Mutational analysis of a minibinder against an archaeal C-glycoside deglycosidase domain protein

The target was a C-glycoside deglycosidase beta subunit domain-containing protein from a Candidatus Bathyarchaeota archaeon.

Target sequence: MAEKHFASEEDFGQFMKDVQLVADLLLLPNKEMENVDLDGDGQIDGFQFELGNPLYTAQPLSSIRGFSLAINGEEIDPEKITFILRKNRINLKSVSTIPELWWRYGEIIHVFVEKPGGLKPGKYQVECSLTMTPAFYTFYPENTALSTRTTMIVK

Starting minibinder sequence: MPFDYFKSLFKQLSPDEFFVIVEDWLLKLKDIVRRRKKPDPEEVKEVIERIGRILKFLWKNYKESRQ

Folding the sequences together gives this model.
Amino acid sequence: MAEKHFASEEDFGQFMKDVQLVADLLLLPNKEMENVDLDGDGQIDGFQFELGNPLYTAQPLSSIRGFSLAINGEEIDPEKITFILRKNRINLKSVSTIPELWWRYGEIIHVFVEKPGGLKPGKYQVECSLTMTPAFYTFYPENTALSTRTTMIVK
Amino acid sequence: MPFDYFKSLFKQLSPDEFFVIVEDWLLKLKDIVRRRKKPDPEEVKEVIERIGRILKFLWKNYKESRQ
Repeated sequence: MAEKHFASEEDFGQFMKDVQLVADLLLLPNKEMENVDLDGDGQIDGFQFELGNPLYTAQPLSSIRGFSLAINGEEIDPEKITFILRKNRINLKSVSTIPELWWRYGEIIHVFVEKPGGLKPGKYQVECSLTMTPAFYTFYPENTALSTRTTMIVK
Repeated sequence: MPFDYFKSLFKQLSPDEFFVIVEDWLLKLKDIVRRRKKPDPEEVKEVIERIGRILKFLWKNYKESRQ
């Protein structure tokens, strides 16, 4: 019985580290956040950033099982988070219930965070986690969160 | 993902399924590069190196799982 020469656990550790770094680039493809006047009333309603589809194929939004966001260590109330996909504005708590709206390959969701006055210019540590099913075409088990932590900028 | 779970996945892969996984990583590379309007050559180089290392690791495990 010749079960041998699989990559070592050390090599697997490096593989997972490389996968995690690539996930960072896929989830948060643009490191700039912007303050936005979402409803056009002349006042900044909050800020937004781009969220990339981390899967190679289109998935319905109902594949999103969870999303969490922290800015400089402070968790953002999910009630203040809206996903903007094309012309659709979908509160985070409703995202998992929408099977007919598809997140296409290479497509960006704008994550809008309600915050009157937005963010002051500067650098922010952004942590986000996205749980999706099905992730059949990746090495992630179902419901495994794709997580990243990176520095983002408001100009 | 636990390493034992990873190894069990490789023992079950057909050649067609492995090819899909490889294509997925190549499309991820394309997506990262394509979405940057003026990509930094050093960032692109690093991403190529990391995805290349990922593919090499996947190939090594796939080939060895067939013995």

All structures and binding outcomes were computed, and none was confirmed by experiment.

1. The first mutant was Lys11Arg/Ile54Leu. Binder Lys11 had no stable contact, whereas Ile54, in helix 3, rested against target Phe15, Asp18 and Val19. The pair appeared highly unfavorable to predicted binding when placed in the parent sequence. No reliable pose emerged; the site may have suited the β-branched isoleucine, although neither mutation was tested alone.

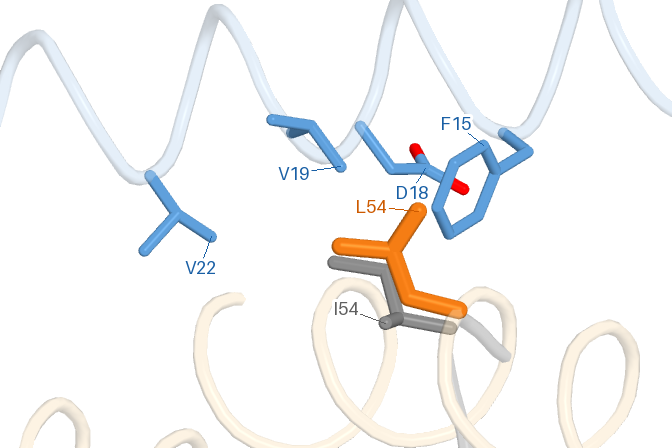
Ile54Leu laid onto the parent pose near target Phe15, Asp18 and Val19, with the old side chain gray, the new one orange and target residues blue. Here and below, any dashes link polar atoms that lie close in one sampled model; the discussion ignores those that don't recur across predictions.

2. In Arg35Phe/Arg53Asp/Glu64Lys, the original residues had respectively touched target Pro29 and Ile108, formed a salt bridge with Asp18, and met His5. In terms of predicted binding, the mutant was a step backward. It could not be placed with confidence, though an aspartate facing target Asp18 would plausibly turn attraction into repulsion.

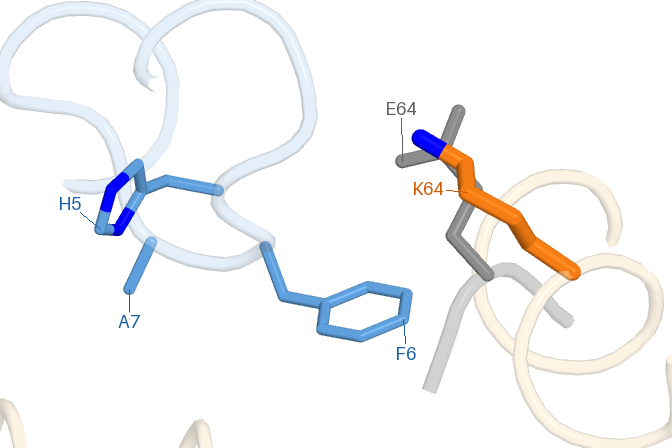
Glu64Lys beside target His5, Phe6 and Ala7.

3. Lys28Val/Ile32Thr altered two helix 2 residues that lay against target Leu26. Its predicted affinity came out ahead, and it became the parent sequence. Val28 touched target Leu26, Tyr56 and Tyr105, with a backbone hydrogen bond to the last, while Thr32 only grazed Leu26. A compact nonpolar residue probably suited this leucine and tyrosine surface better than lysine.

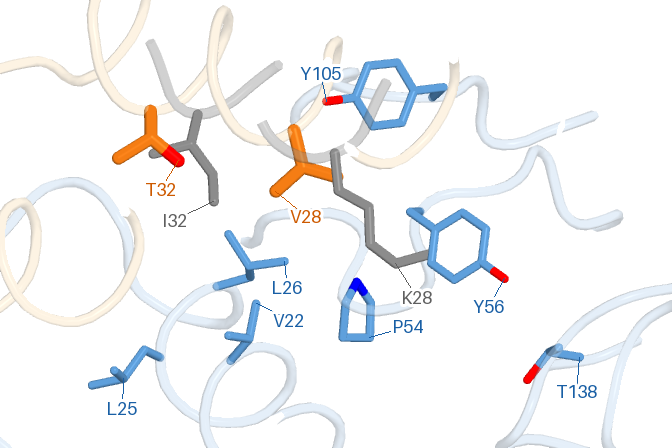
Lys28Val/Ile32Thr near target Leu26, Tyr56 and Tyr105.

4. Pro2Gln/Phe3Leu/Arg50Ala followed. Binder Pro2 had brushed target Phe12, Phe3 had covered Ala7, Ser8, Glu9 and Phe12, and Arg50 had met Leu21 and Val22 while pairing with Asp18. The combination seemed favorable to predicted binding and was carried forward. Gln2 and Leu3 kept the old contacts, and Ala50 touched only Asp18. Binder Trp25 regained target Val22, and the Lys38 backbone hydrogen-bonded to target Asn30 and Lys31. Removing the long arginine may have let the binder settle differently, but its contribution was not isolated.

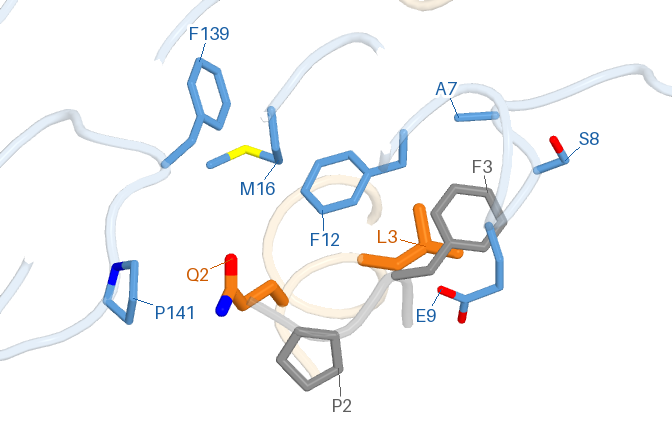
Pro2Gln/Phe3Leu beside target Ala7, Ser8, Glu9 and Phe12.

5. Phe6Met/Glu46Asp replaced a helix 1 ring nestled among target Phe6, Phe12, Phe15 and Phe139, and a helix 3 glutamate touching Leu25. For modelled binding, this was a large step backward. Met6 lost target Phe6, Asp46 merely grazed Leu21, and binder Lys38 lost both backbone hydrogen bonds. Methionine may have filled the aromatic cluster less well, and aspartate was perhaps too short to reach Leu25.

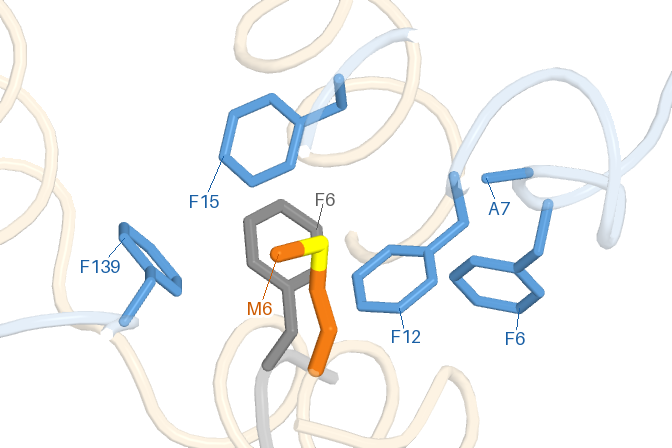
Binder Phe6Met among target Phe6, Phe12, Phe15 and Phe139.

6. Leu27Asn/Lys37Leu/Glu64Ala changed residues that had respectively skimmed target Tyr105, touched Asn30 and touched His5. The expected affinity fell behind that of the parent sequence. Asn27 lay against Tyr105 and Ala64 kept His5, but Leu37 only brushed Pro29 and Asn30, and neighboring binder Arg36 and Lys38 lost contacts. Leucine may have been a poor match for this largely polar target loop.

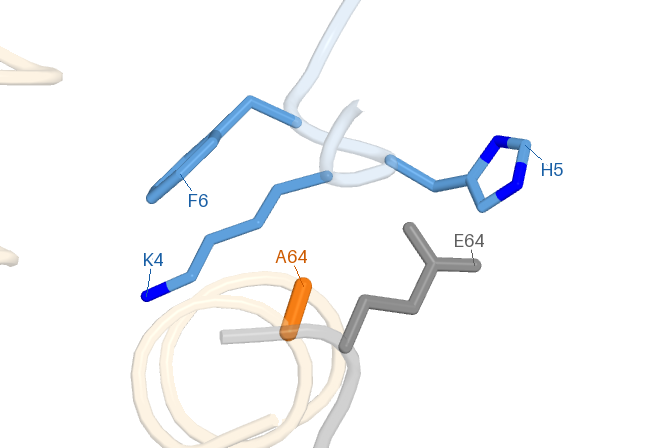
Glu64Ala near target Lys4, His5 and Phe6.

7. Leu58Met changed a single helix 3 residue that rested on target Phe15. It appeared strongly unfavorable to predicted binding. Met58 met target Phe139 instead, and binder Trp25 and Arg36 lost target Tyr56 and Pro29, respectively. Hydrophobicity alone was thus apparently insufficient, and the branched shape of leucine probably mattered against Phe15.

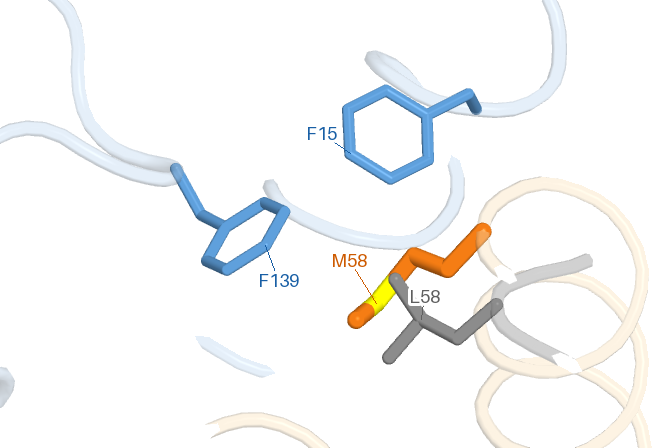
Leu58Met with target Phe15 and Phe139.

8. In Arg36Tyr/Gln67Arg, the loop arginine had touched target Pro29 and the terminal glutamine had no lasting partner. In predicted binding, the mutant lost ground. Tyr36 reached target Leu26 as well as Pro29, and Arg67 hydrogen-bonded to Glu3 and Lys4. However, binder Val28 left target Leu26 and Phe10 left Phe139, suggesting that peripheral gains came at the expense of central packing.

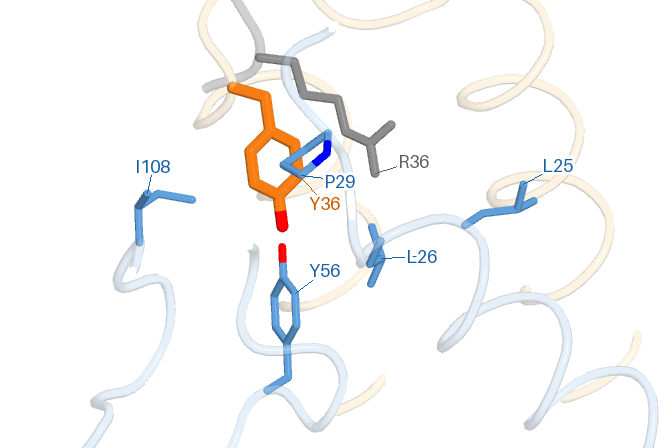
Arg36Tyr near target Leu26 and Pro29.

9. Pro39Asp removed a loop proline that lightly touched target Pro29 and Lys31. The computed affinity came out far behind. Asp39 found no stable partner, and binder Lys38 lost its hydrogen bonds to target Asn30 and Lys31 and its contact with Glu32. The rigid proline had probably held the loop in a shape that presented Lys38 to the target.

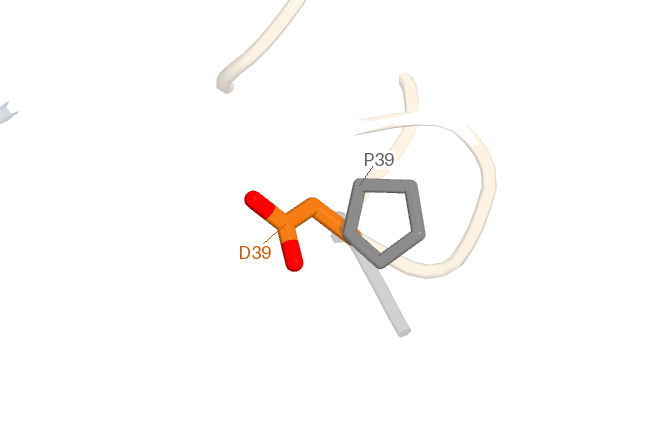
Pro39Asp with the parent laid onto the mutant pose and no target residue close enough to draw.

10. Val47Ile/Gln67Glu altered a helix 3 valine touching target Leu25 and the unengaged final residue. The pair seemed favorable to predicted binding and entered the parent sequence. Ile47 kept Leu25, Glu67 remained free, and binder Lys38 lost its hydrogen bond to target Asn30. The contacts did not explain the gain, although an extra carbon might have fitted more snugly against Leu25.

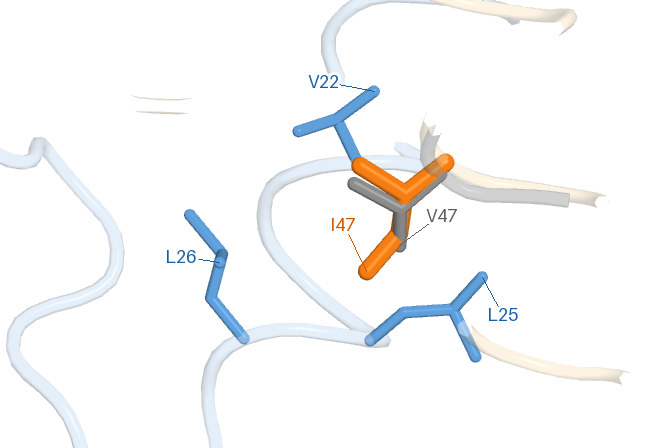
Val47Ile near target Val22, Leu25 and Leu26.

11. In Phe10Tyr/Asp31Val, binder Phe10 had touched target Phe6, while Asp31 had lain against and hydrogen-bonded to target Tyr56. Predicted binding took a large step backward. Tyr10 kept its contact, but Val31 met Tyr105 instead, and binder Glu43 lost its salt bridge to target Lys31. Valine's inability to hydrogen-bond to the tyrosine was one likely cost.

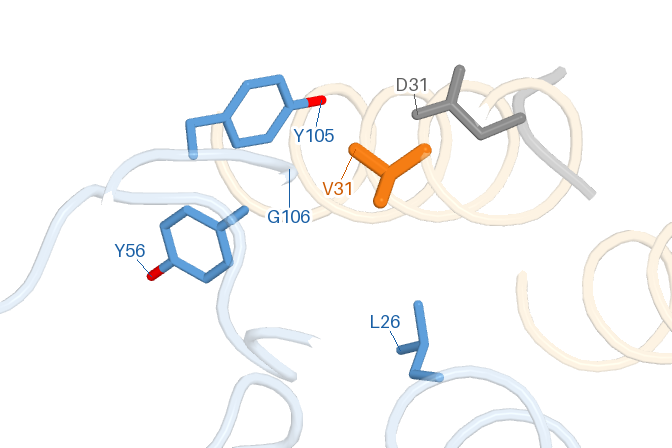
Asp31Val near target Tyr56 and Tyr105.

12. Asp24Phe/Val28Ser replaced a helix 2 aspartate lacking stable contacts and the valine adjoining target Leu26 and Tyr56. The modelled affinity trailed the parent sequence by a wide margin. Phe24 reached target Leu55 and Tyr56, whereas Ser28 only skimmed Val22 and Leu26. Small, polar serine probably left this patch underfilled, though the new ring could also have been responsible.

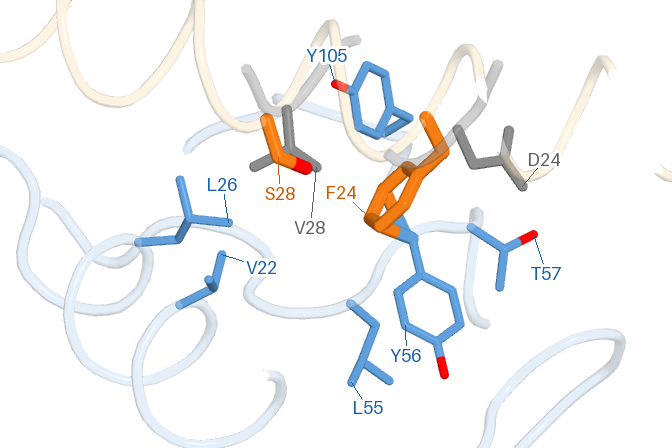
Asp24Phe/Val28Ser near target Val22, Leu26, Leu55 and Tyr56.

13. Arg35Lys exchanged a loop residue that by then had no persistent target contact. It appeared favorable to predicted binding and was retained. Lys35 kept the positive charge and likewise had no steady partner, so the contacts offered no explanation.

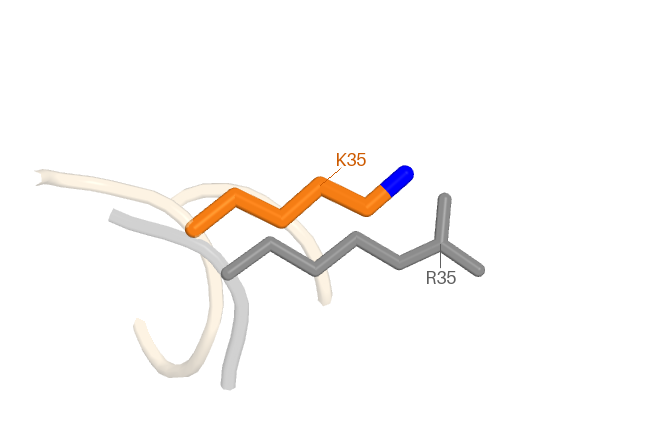
Arg35Lys, with no target residue close enough to draw.

14. Lys37Gln/Glu43Met neutralized two charged residues. Binder Lys37 had touched target Asn30 and paired with Glu50, while Glu43 had touched Leu25 and paired with Lys31. In terms of expected binding, this was a major setback. Met43 kept Leu25, but Gln37 disengaged and binder Lys38 lost its hold on target Lys31 and Glu32. The two salt bridges had probably anchored this edge of the interface.

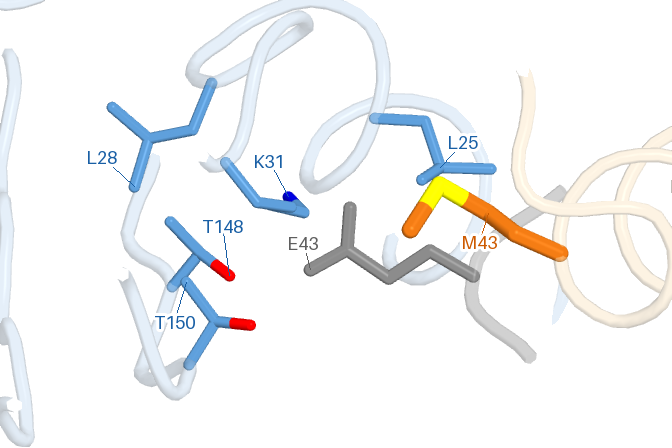
Glu43Met near target Leu25, Leu28 and Lys31.

15. In Tyr5Gln/Glu43Leu, binder Tyr5 had grazed target Tyr137, and Glu43 had the same Leu25 contact and Lys31 salt bridge. The predicted affinity came out far behind. Gln5 made no stable contact, Leu43 kept only Leu25, and binder Lys37 lost target Glu50. Together with the methionine mutant, this suggested that position 43 needed its negative charge, although both carried a second mutation.

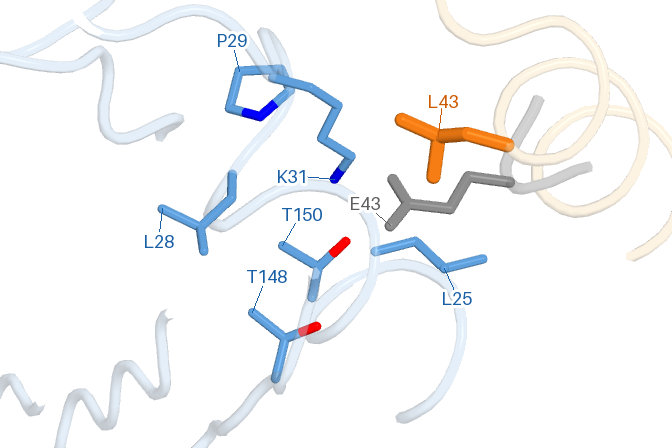
Glu43Leu near target Leu25, Leu28 and Lys31.

16. Ala50Leu/Phe57Trp enlarged two helix 3 residues, the first touching target Asp18 and the second Asp11, Phe12 and Phe15. The pair seemed highly unfavorable to predicted binding. Leu50 added target Leu21 and Val22, and Trp57 traded Asp11 for Ala7. The pose shifted, and binder Ile21, Leu27 and Val28 lost target Phe139, Tyr105 and Leu26, respectively. The added bulk probably levered helix 2 out of place.

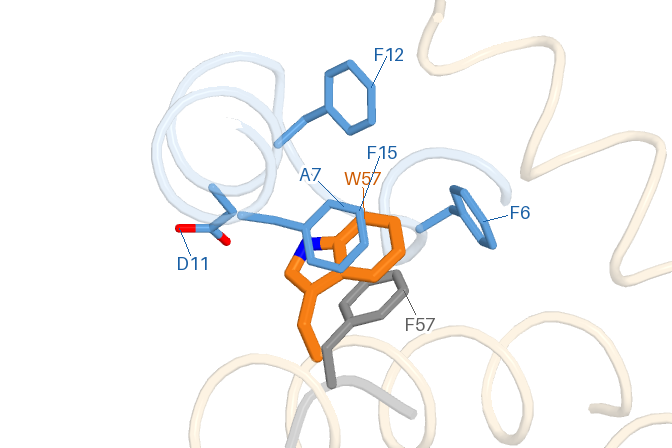
Phe57Trp near target Ala7, Asp11, Phe12 and Phe15.

The best design overall was mutant 13, which carried Pro2Gln/Phe3Leu/Lys28Val/Ile32Thr/Arg35Lys/Val47Ile/Arg50Ala/Gln67Glu. Its interface was confidently modelled, and its predicted binding far exceeded that of the starting design.

Final sequence: MQLDYFKSLFKQLSPDEFFVIVEDWLLVLKDTVRKRKKPDPEEVKEIIEAIGRILKFLWKNYKESRE

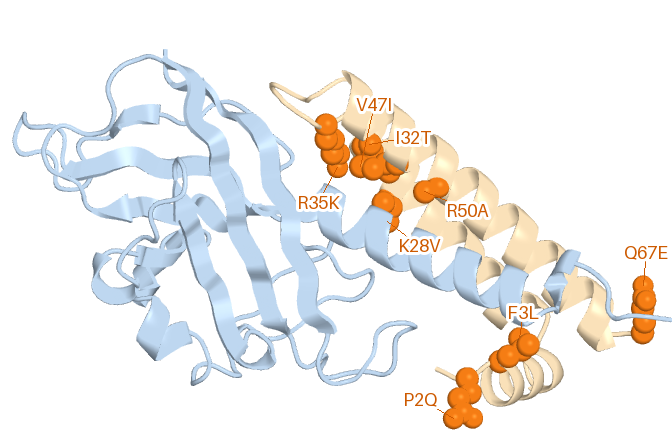
The final complex, with the target pale blue, the binder pale orange and side chains differing from the start as orange spheres.

The predictions favored a closely fitted hydrophobic center. Binder Phe6, Ile21, Ile54, Phe57 and Leu58 covered the aromatic patch of target Phe12, Phe15 and Phe139, and Trp25 met Val19 and Val22. Branched aliphatic residues suited positions 28 and 47, against target Leu26 and Leu25, and alanine sufficed at 50. At the rim, the favored design paired binder Lys37, Lys38, Glu43 and Arg53 with target Glu50, Glu32, Lys31 and Asp18, respectively, and kept Pro39 in the loop and Asp31 in helix 2.

The clearest changes to avoid, each tested alone, were methionine at binder position 58 and aspartate in place of Pro39. Combined mutants also argued against removing the rim charges, placing serine at 28, and enlarging positions 50 and 57 together.